Shaping a minibinder against the antitoxin HicB

HicB is the antitoxin of the bacterial HicAB toxin–antitoxin system. The site considered here spans several of its β-strands, their adjoining loops and a neighbouring helix.

The target sequence, which may cover only one domain of HicB: MKDTMKYKGYFGSVHYNDNDKVFYGKLEFIRALVSYEGTDVVSLRAAFEEAVDEYFEFCKETGKQPEKPFKGSFNIRLDPALHQRLVSHAMDEGKTLNAFIKDILEKSTAEGHRAG

The starting design, a 78-residue minibinder: QKISDKALVEKIKKLTVKDEDGNEYNPDSIENFSAKKEAEKLAKKVKKVLEEAGFPVIFTKPSARFFQVLKEYLKELQ

Computed backbone of the complex, before any changes:
């Protein structure tokens, strides 16, 4: 993951526009469009945190649950041969395809689960 | 809410505003600073369309930075 600002479980991107001499960004990994800008690092951070708080206020006022980043569901596109191998291995282990893939991803991304 | 994300993106890309001289701006062309008043109008149109489709929109200023952010956001919806 590239460097992002973090606040209350949300992630904010950082970009710079030289014509206007401003930093800007948006909340990432959610469907709501939440944007902010600032002229320096301090004001950018403040705007980011304010934008997150405004999003929470919007949700409260409208009776909506705030959307969480990383819901645990996503789509991928695989070569047909890889798709077939995954199904075959899952069947050999008596697992659903989803359960088998989850196990692989967990093992591959868990730094602390290896003998190290 | 019944509109697909792809159809929503296409609808937003087709939104326009005109200035007093008759020049027309869309989200891709509105990055020009000289169109600040038009940028505010267009951002409000975009916000309305997104909110009608069920996507909350929060921004502090309807500026050209919003349209730079919007371009990235629309790519993520596709």
């Amino acid at each position: 993951m590239k460097d992002t600002m973090k606040y209350k479980g949300y992630f904010g991107s950082v970009h710079y526009n030289d014509n206007d001499k401003v930093f800007y960004g948006k909340l990432e990994f959610i469907r709501a469009l939440v944007s902010y800008e600032g002229t320096d690092v301090v004001s950018l951070r403040a705007a980011f945190e304010e934008a997150v708080d405004e999003y929470f206020e919007f949700c409260k006022e409208t009776g909506k649950q705030p959307e969480k980043p990383f819901k645990g569901s996503f789509n991928i596109r695989l070569d047909p041969a890889l798709h077939q191998r995954l199904v075959s291995h899952a069947m050999d282990e008596g697992k659903t395809l989803n359960a088998f893939i989850k196990d692989i991803l967990e093992k591959s991304t868990a730094e602390g689960h290896r003998a190290g | 809410q019944k509109i697909s994300d792809k159809a929503l993106v296409e609808k937003i890309k087709k939104l326009t505003v005109k200035d007093e001289d008759g020049n027309e701006y869309n989200p891709d062309s509105i990055e020009n600073f000289s169109a600040k008043k038009e940028a505010e109008k267009l951002a409000k149109k975009v916000k309305k369309v997104l909110e009608e489709a069920g996507f909350p929109v929060i921004f502090t200023k309807p500026s050209a930075r919003f349209f730079q952010v919007l371009k990235e956001y629309l790519k993520e919806l596709q």

The binder meets the site mainly through a loop and its third helix. In the loop, P56 and I58 form backbone hydrogen bonds with the target stretch containing L33 and S35. The helix runs across target N17, Y24, K26 and L33.

Each candidate is made from the best design so far, called the baseline, and compared with it. All structures here are computational predictions, and every effect comes from assessing the modelled interface, not from measurement.

The first candidate carries P56W, and the predicted effect is negative. The binder's loop proline rests against target A32 and F58 and makes a backbone hydrogen bond with target L33. Tryptophan keeps all of this and also reaches target K64, while binder I58 gains contact with target E54. The contacts do not explain the loss, though proline's rigid ring may help hold the loop in shape.

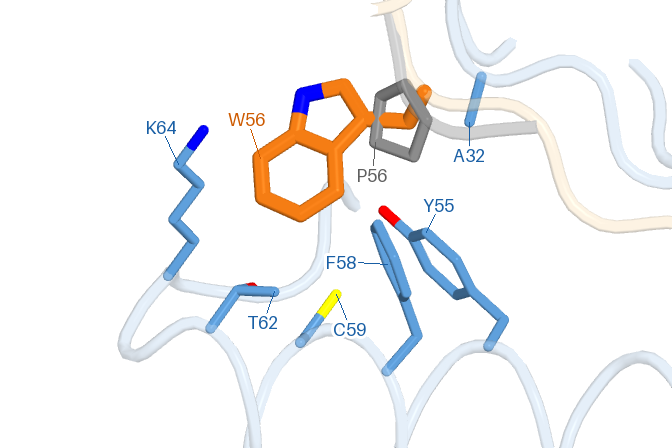
P56W beside target A32, F58 and K64, with the old side chain in gray, the new one in orange and target residues in blue. Each close-up shows one of several predicted models, with close polar atoms joined by dashes; only those that persist from model to model count as bonds in the text.

L70A, in the third helix, is predicted to be damaging. Both leucine and alanine only graze target L33, and the variant adds a contact between binder T60 and target E50. Since nothing is visibly lost at the interface, the larger leucine may matter for supporting the helix within the binder's own fold.

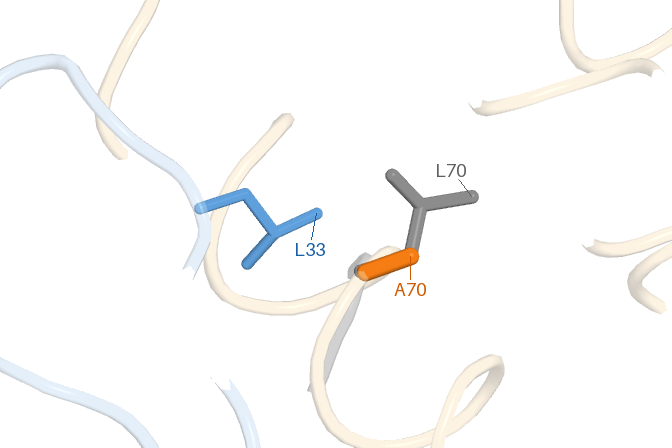
L70A near target L33.

Back in the loop, I58L is predicted to be tolerated. Leucine preserves the backbone hydrogen bonds to target L33 and S35, still lies against target V34 and F58, and adds target Y55. Backbone bonds do not require a particular side chain, and this hydrophobic patch seems to accept either isomer. With no clear gain, I58 stays.

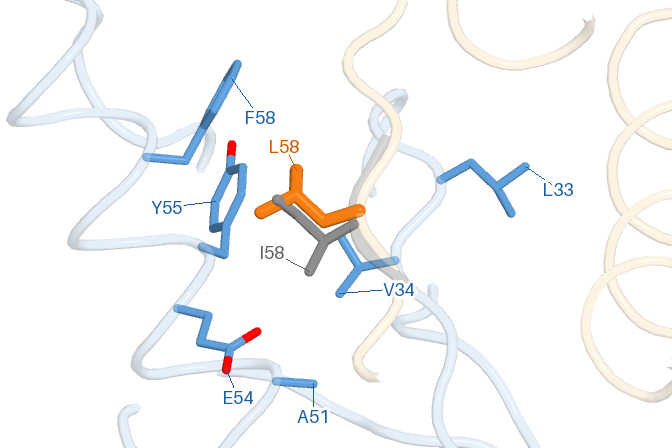
I58L among target L33, V34, Y55 and F58.

The next candidate, Y73F in the third helix, has a positive predicted effect. Tyrosine contacts target K26, R31 and L33 and forms a hydrogen bond with the R31 backbone. Phenylalanine gives up that bond and the K26 contact, settling against target R31, A32 and L33, while binder V69 loses touch with target S35.

A plausible reading is that a plain aromatic ring suits the nonpolar A32 and L33 better. A hydroxyl must shed water to enter an interface, and its hydrogen bond does not always repay that cost. Y73F joins the baseline.

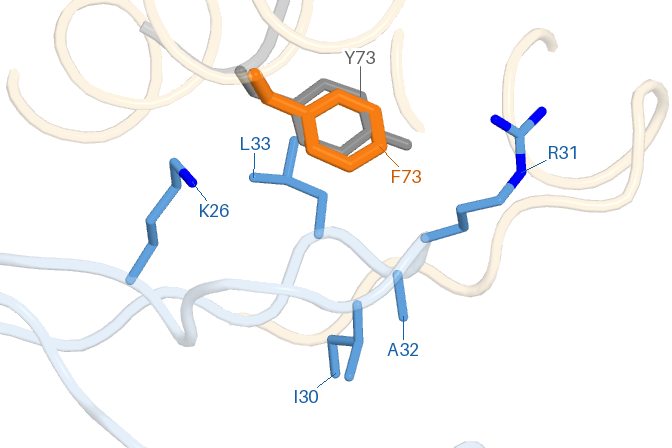
Y73F with target K26, R31, A32 and L33.

For V69R, a turn earlier in the helix, the predicted effect is neutral. Arginine retains valine's contacts with target Y24, G25 and K26 and extends to target H15. Elsewhere, binder S63 gains a backbone hydrogen bond to target E37, and binder F66 meets target S35. Arginine's hydrocarbon stem may stand in for valine, but the additions bring no clear benefit and the baseline is unchanged.

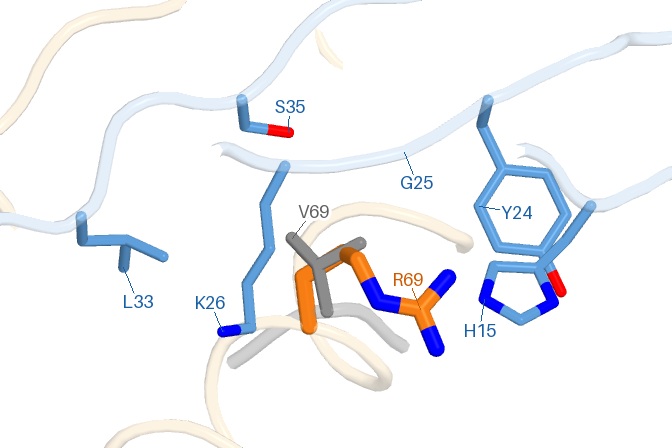
V69R facing target H15, Y24, G25 and K26.

R65E reverses a charge on the same helix and is predicted to be advantageous. Arginine forms a salt bridge with target D20 and lies against target N17, V22 and Y24. Glutamate touches the same residues and makes a hydrogen bond to N17, but it places a negative charge near target D20 and E37. Binder V69 also regains target S35, while binder I58 loses target F58.

Charge alone would suggest the opposite outcome. Perhaps the shorter side chain and its polar tip fit this spot well enough to outweigh the repulsion. The baseline now carries R65E/Y73F.

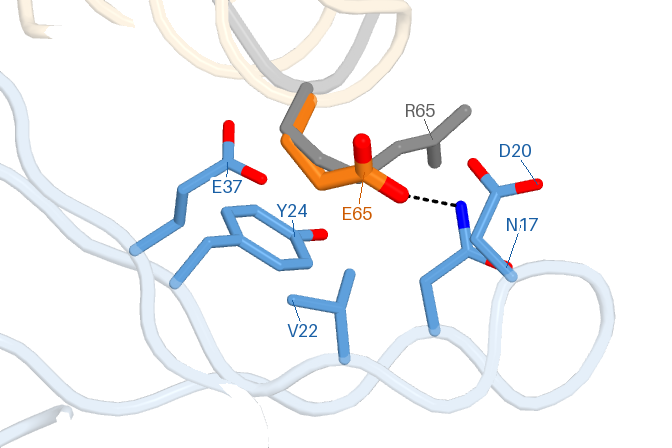
R65E surrounded by target N17, D20, V22, Y24 and E37.

Q68L, also on the helix, is predicted to be tolerated. Glutamine leans on target Y24 and hydrogen-bonds to it. Leucine loses the bond but touches both Y24 and target N17. Meanwhile binder E65 loses its packing against N17, and binder I58 recovers target F58. These exchanges appear to balance out, and Q68 is retained.

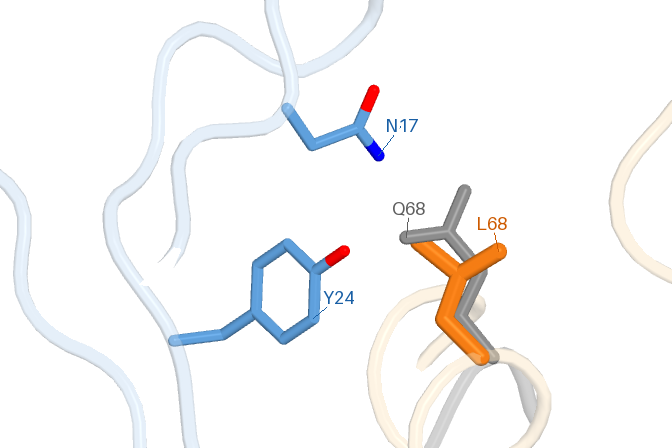
Q68L next to target N17 and Y24.

In the loop, F55P has a strongly negative predicted effect. The binder's phenylalanine lies against target R31, whereas the proline variant cannot be placed reliably on the target, so there are no new contacts to read. Proline removes the aromatic ring and restricts the backbone, and either change could be responsible.

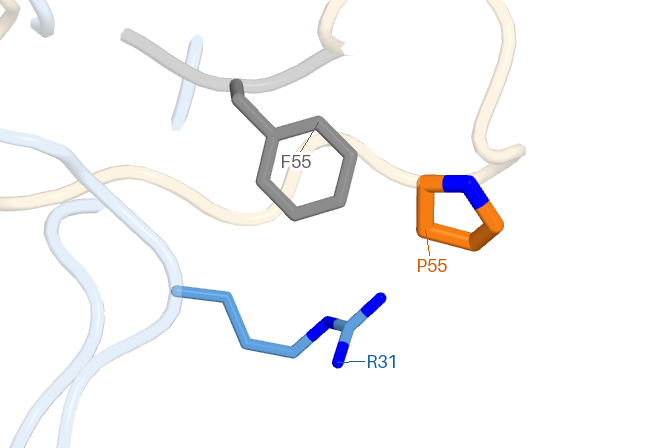
F55P near target R31, with the variant laid onto the earlier design's pose.

With Q68I, the predicted effect is neutral. Isoleucine stays in contact with target Y24 but cannot make glutamine's hydrogen bond. Together with the leucine result, this suggests that the bond is dispensable when a side chain of similar size covers the tyrosine. The baseline keeps its glutamine.

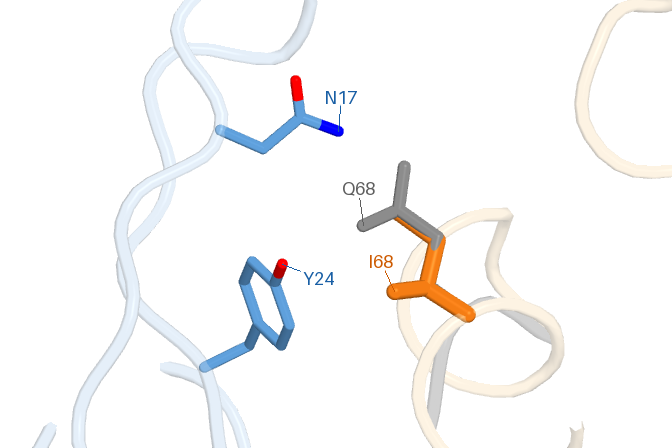
Q68I alongside target N17 and Y24.

The loop substitution K61Y is predicted to be tolerated. Lysine and tyrosine both rest against target E37, with no change elsewhere. A positive charge here seems to offer little that an aromatic side chain cannot match, and K61 remains.

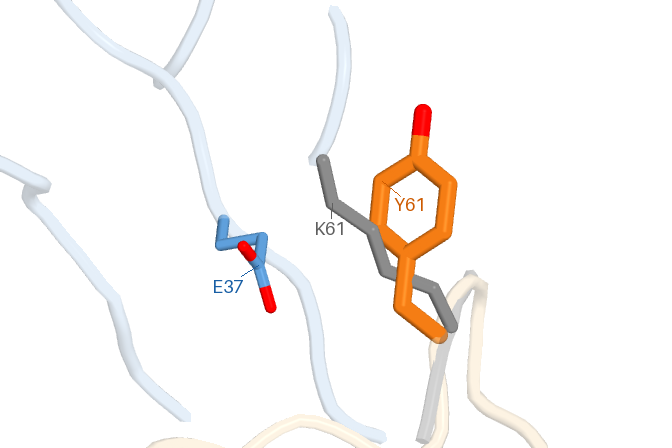
K61Y beside target E37.

V57W, in the same loop, is predicted to be severely damaging. Valine sits snugly against target L33, but tryptophan only skims L33 and target F58. Binder I58 picks up a contact with F58, which fails to compensate. Position 57 lies between the binder residues that bond to the target backbone, so a bulky ring probably has trouble fitting where the two chains run so close.

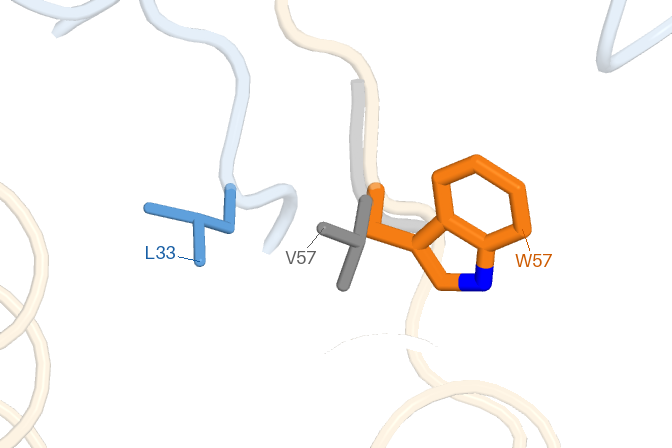
V57W with target L33.

The next candidate combines a loop substitution with a helix substitution, T60K/V69I, and the predicted effect is positive. Threonine makes only glancing contact with target S35 and Y36, whereas lysine reaches the target helix and forms salt bridges with E50 and E54. At binder position 69, isoleucine covers the same target residues as valine, Y24, G25, K26 and S35, with a little more hydrocarbon.

The salt bridges are the more visible change, but fuller packing could also contribute, and neither substitution is tested alone. Both enter the baseline.

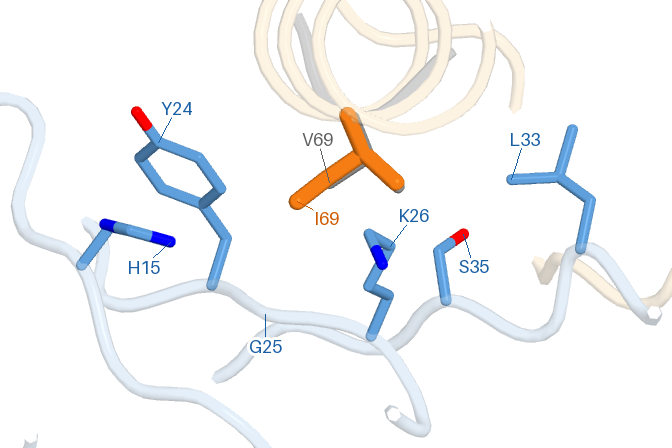
V69I, one substitution of the pair, against target Y24, G25, K26 and S35.

On this baseline, E65M is predicted to be damaging. Methionine still touches target N17, V22 and Y24, but loses the hydrogen bond to N17 and the contact with target D20. Neither relief from the nearby like charges nor added packing between binder K60 and target E50 makes up for it. This partly polar spot seems to prefer a polar tip.

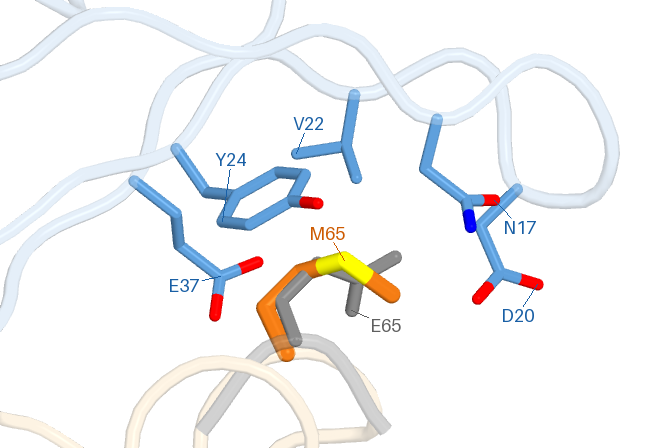
E65M among target N17, D20, V22 and Y24.

The predicted effect of E65H is negative. Histidine contacts target N17, D20, V22 and Y24 as glutamate does, but its hydrogen bond goes to D20 instead of N17. Farther along the helix, binder I69 loses target S35, and binder E72 comes close to the like charge of target E28. The rigid ring may seat the helix less comfortably, so polarity alone seems insufficient.

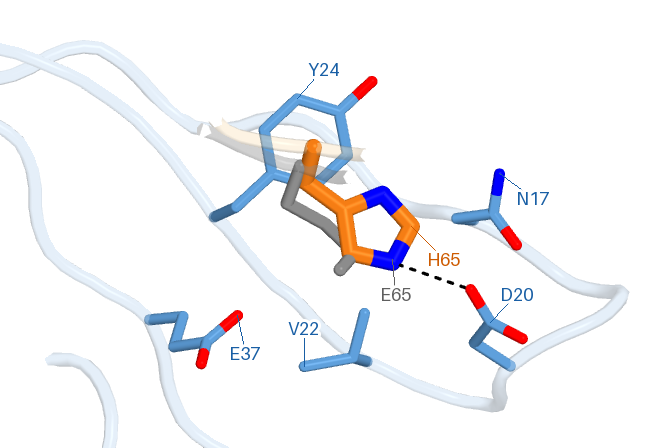
E65H facing target N17, D20, V22 and Y24.

F59Y, in the loop, has a neutral predicted effect. Either ring merely brushes target S35, and the variant adds contact between binder K61 and target E37. The new hydroxyl finds no partner on the target, which may be why it matters so little. F59 stays.

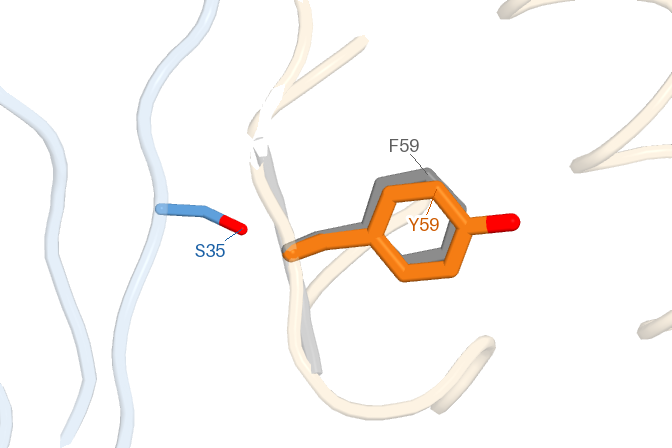
F59Y near target S35.

E65Q is predicted to be tolerated. Glutamine remains against target V22 and Y24 and trades the hydrogen bond with target N17 for one with target D20. Neither the negative charge nor the N17 bond therefore looks essential. What glutamate and glutamine share is their length and a compact polar end, which may be what this spot prefers. The baseline keeps E65.

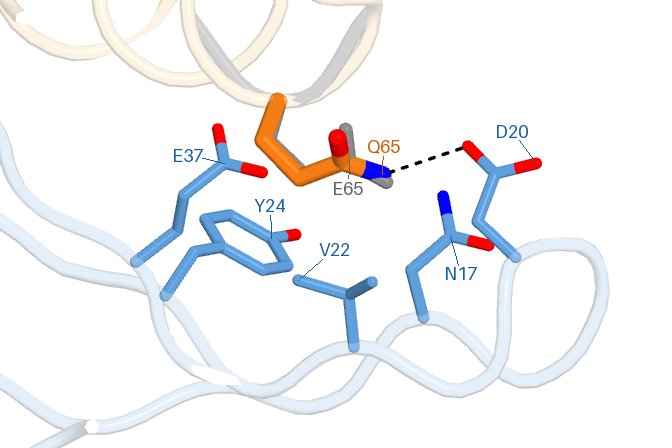
E65Q with target N17, D20, V22 and Y24.

For E65K, the predicted effect is negative. Lysine keeps contact with target N17, D20, V22 and Y24 and replaces the N17 hydrogen bond with a salt bridge to D20, while binder K60 gains packing against target E50. Like arginine earlier, it offers the complementary charge yet trails glutamate, supporting the idea that shape matters more than charge pairing here.

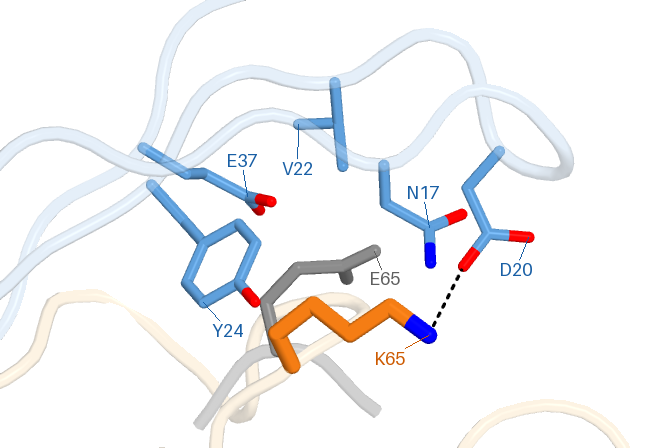
E65K beside target N17, D20, V22 and Y24.

Farther along the helix, E72D is predicted to be tolerated. Glutamate makes a hydrogen bond with target H15. Aspartate, with the same charge but one carbon less, loses that bond and only grazes target K26. The H15 bond therefore seems to contribute little, and the baseline keeps E72.

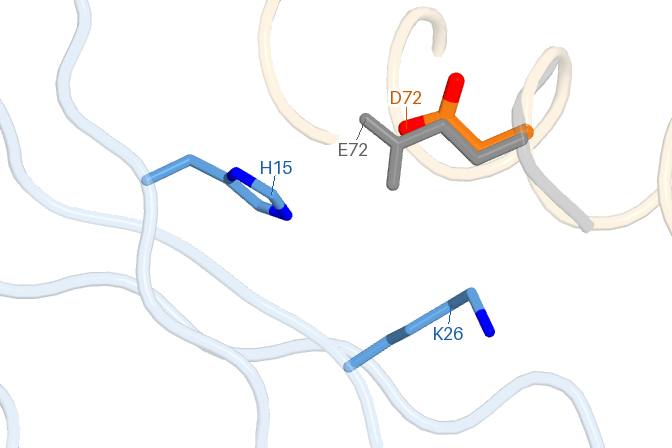
E72D near target H15 and K26.

In the loop, F55E is predicted to be highly damaging. Glutamate stays against target R31 and forms a salt bridge with it. Binder F73 also gains contact with R31, while binder I69 loses target S35. An aromatic ring can offer arginine a broad, flat surface, which a salt bridge competing with water may not replace. Since proline also fares badly here, loss of the ring is the simplest shared explanation.

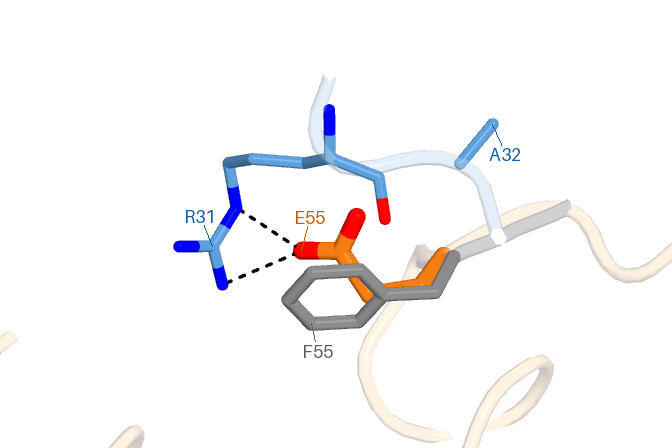
F55E next to target R31 and A32.

The best design overall carries T60K/R65E/V69I/Y73F. Relative to the starting design, the combined predicted effect is strongly positive, and the interface is modelled with confidence.

The final sequence: QKISDKALVEKIKKLTVKDEDGNEYNPDSIENFSAKKEAEKLAKKVKKVLEEAGFPVIFKKPSAEFFQILKEFLKELQ

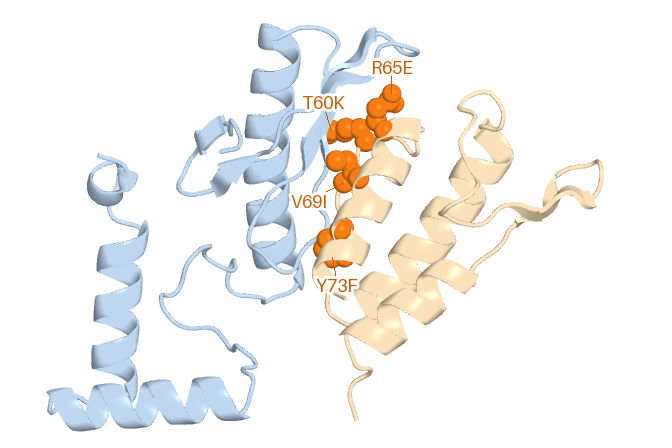
The whole final complex, with the target in pale blue, the binder in pale orange and the side chains that differ from the start as orange spheres.

Against this site on HicB, the predictions favor a binder loop that pairs its backbone with target L33 and S35 and presents nonpolar side chains along the way. That means an aromatic ring at binder position 55 against target R31, proline at 56, a small hydrophobic residue such as valine at 57, and isoleucine or leucine at 58. The largest predicted losses come from replacing the ring at 55 with proline or glutamate and from putting tryptophan at 57. Tryptophan at 56 is also best avoided.

On the binder's third helix, the predictions prefer phenylalanine to tyrosine at 73, beside target A32 and L33, and leucine to alanine at 70. Isoleucine at 69 is favored jointly with a loop lysine at 60 that reaches target E50 and E54. Binder position 65 does best with glutamate or glutamine, while methionine, histidine, lysine and arginine all trail, even though the last two form a salt bridge with target D20. Binder positions 59, 61, 68 and 72 tolerate the substitutions tried and look like the places with room to vary.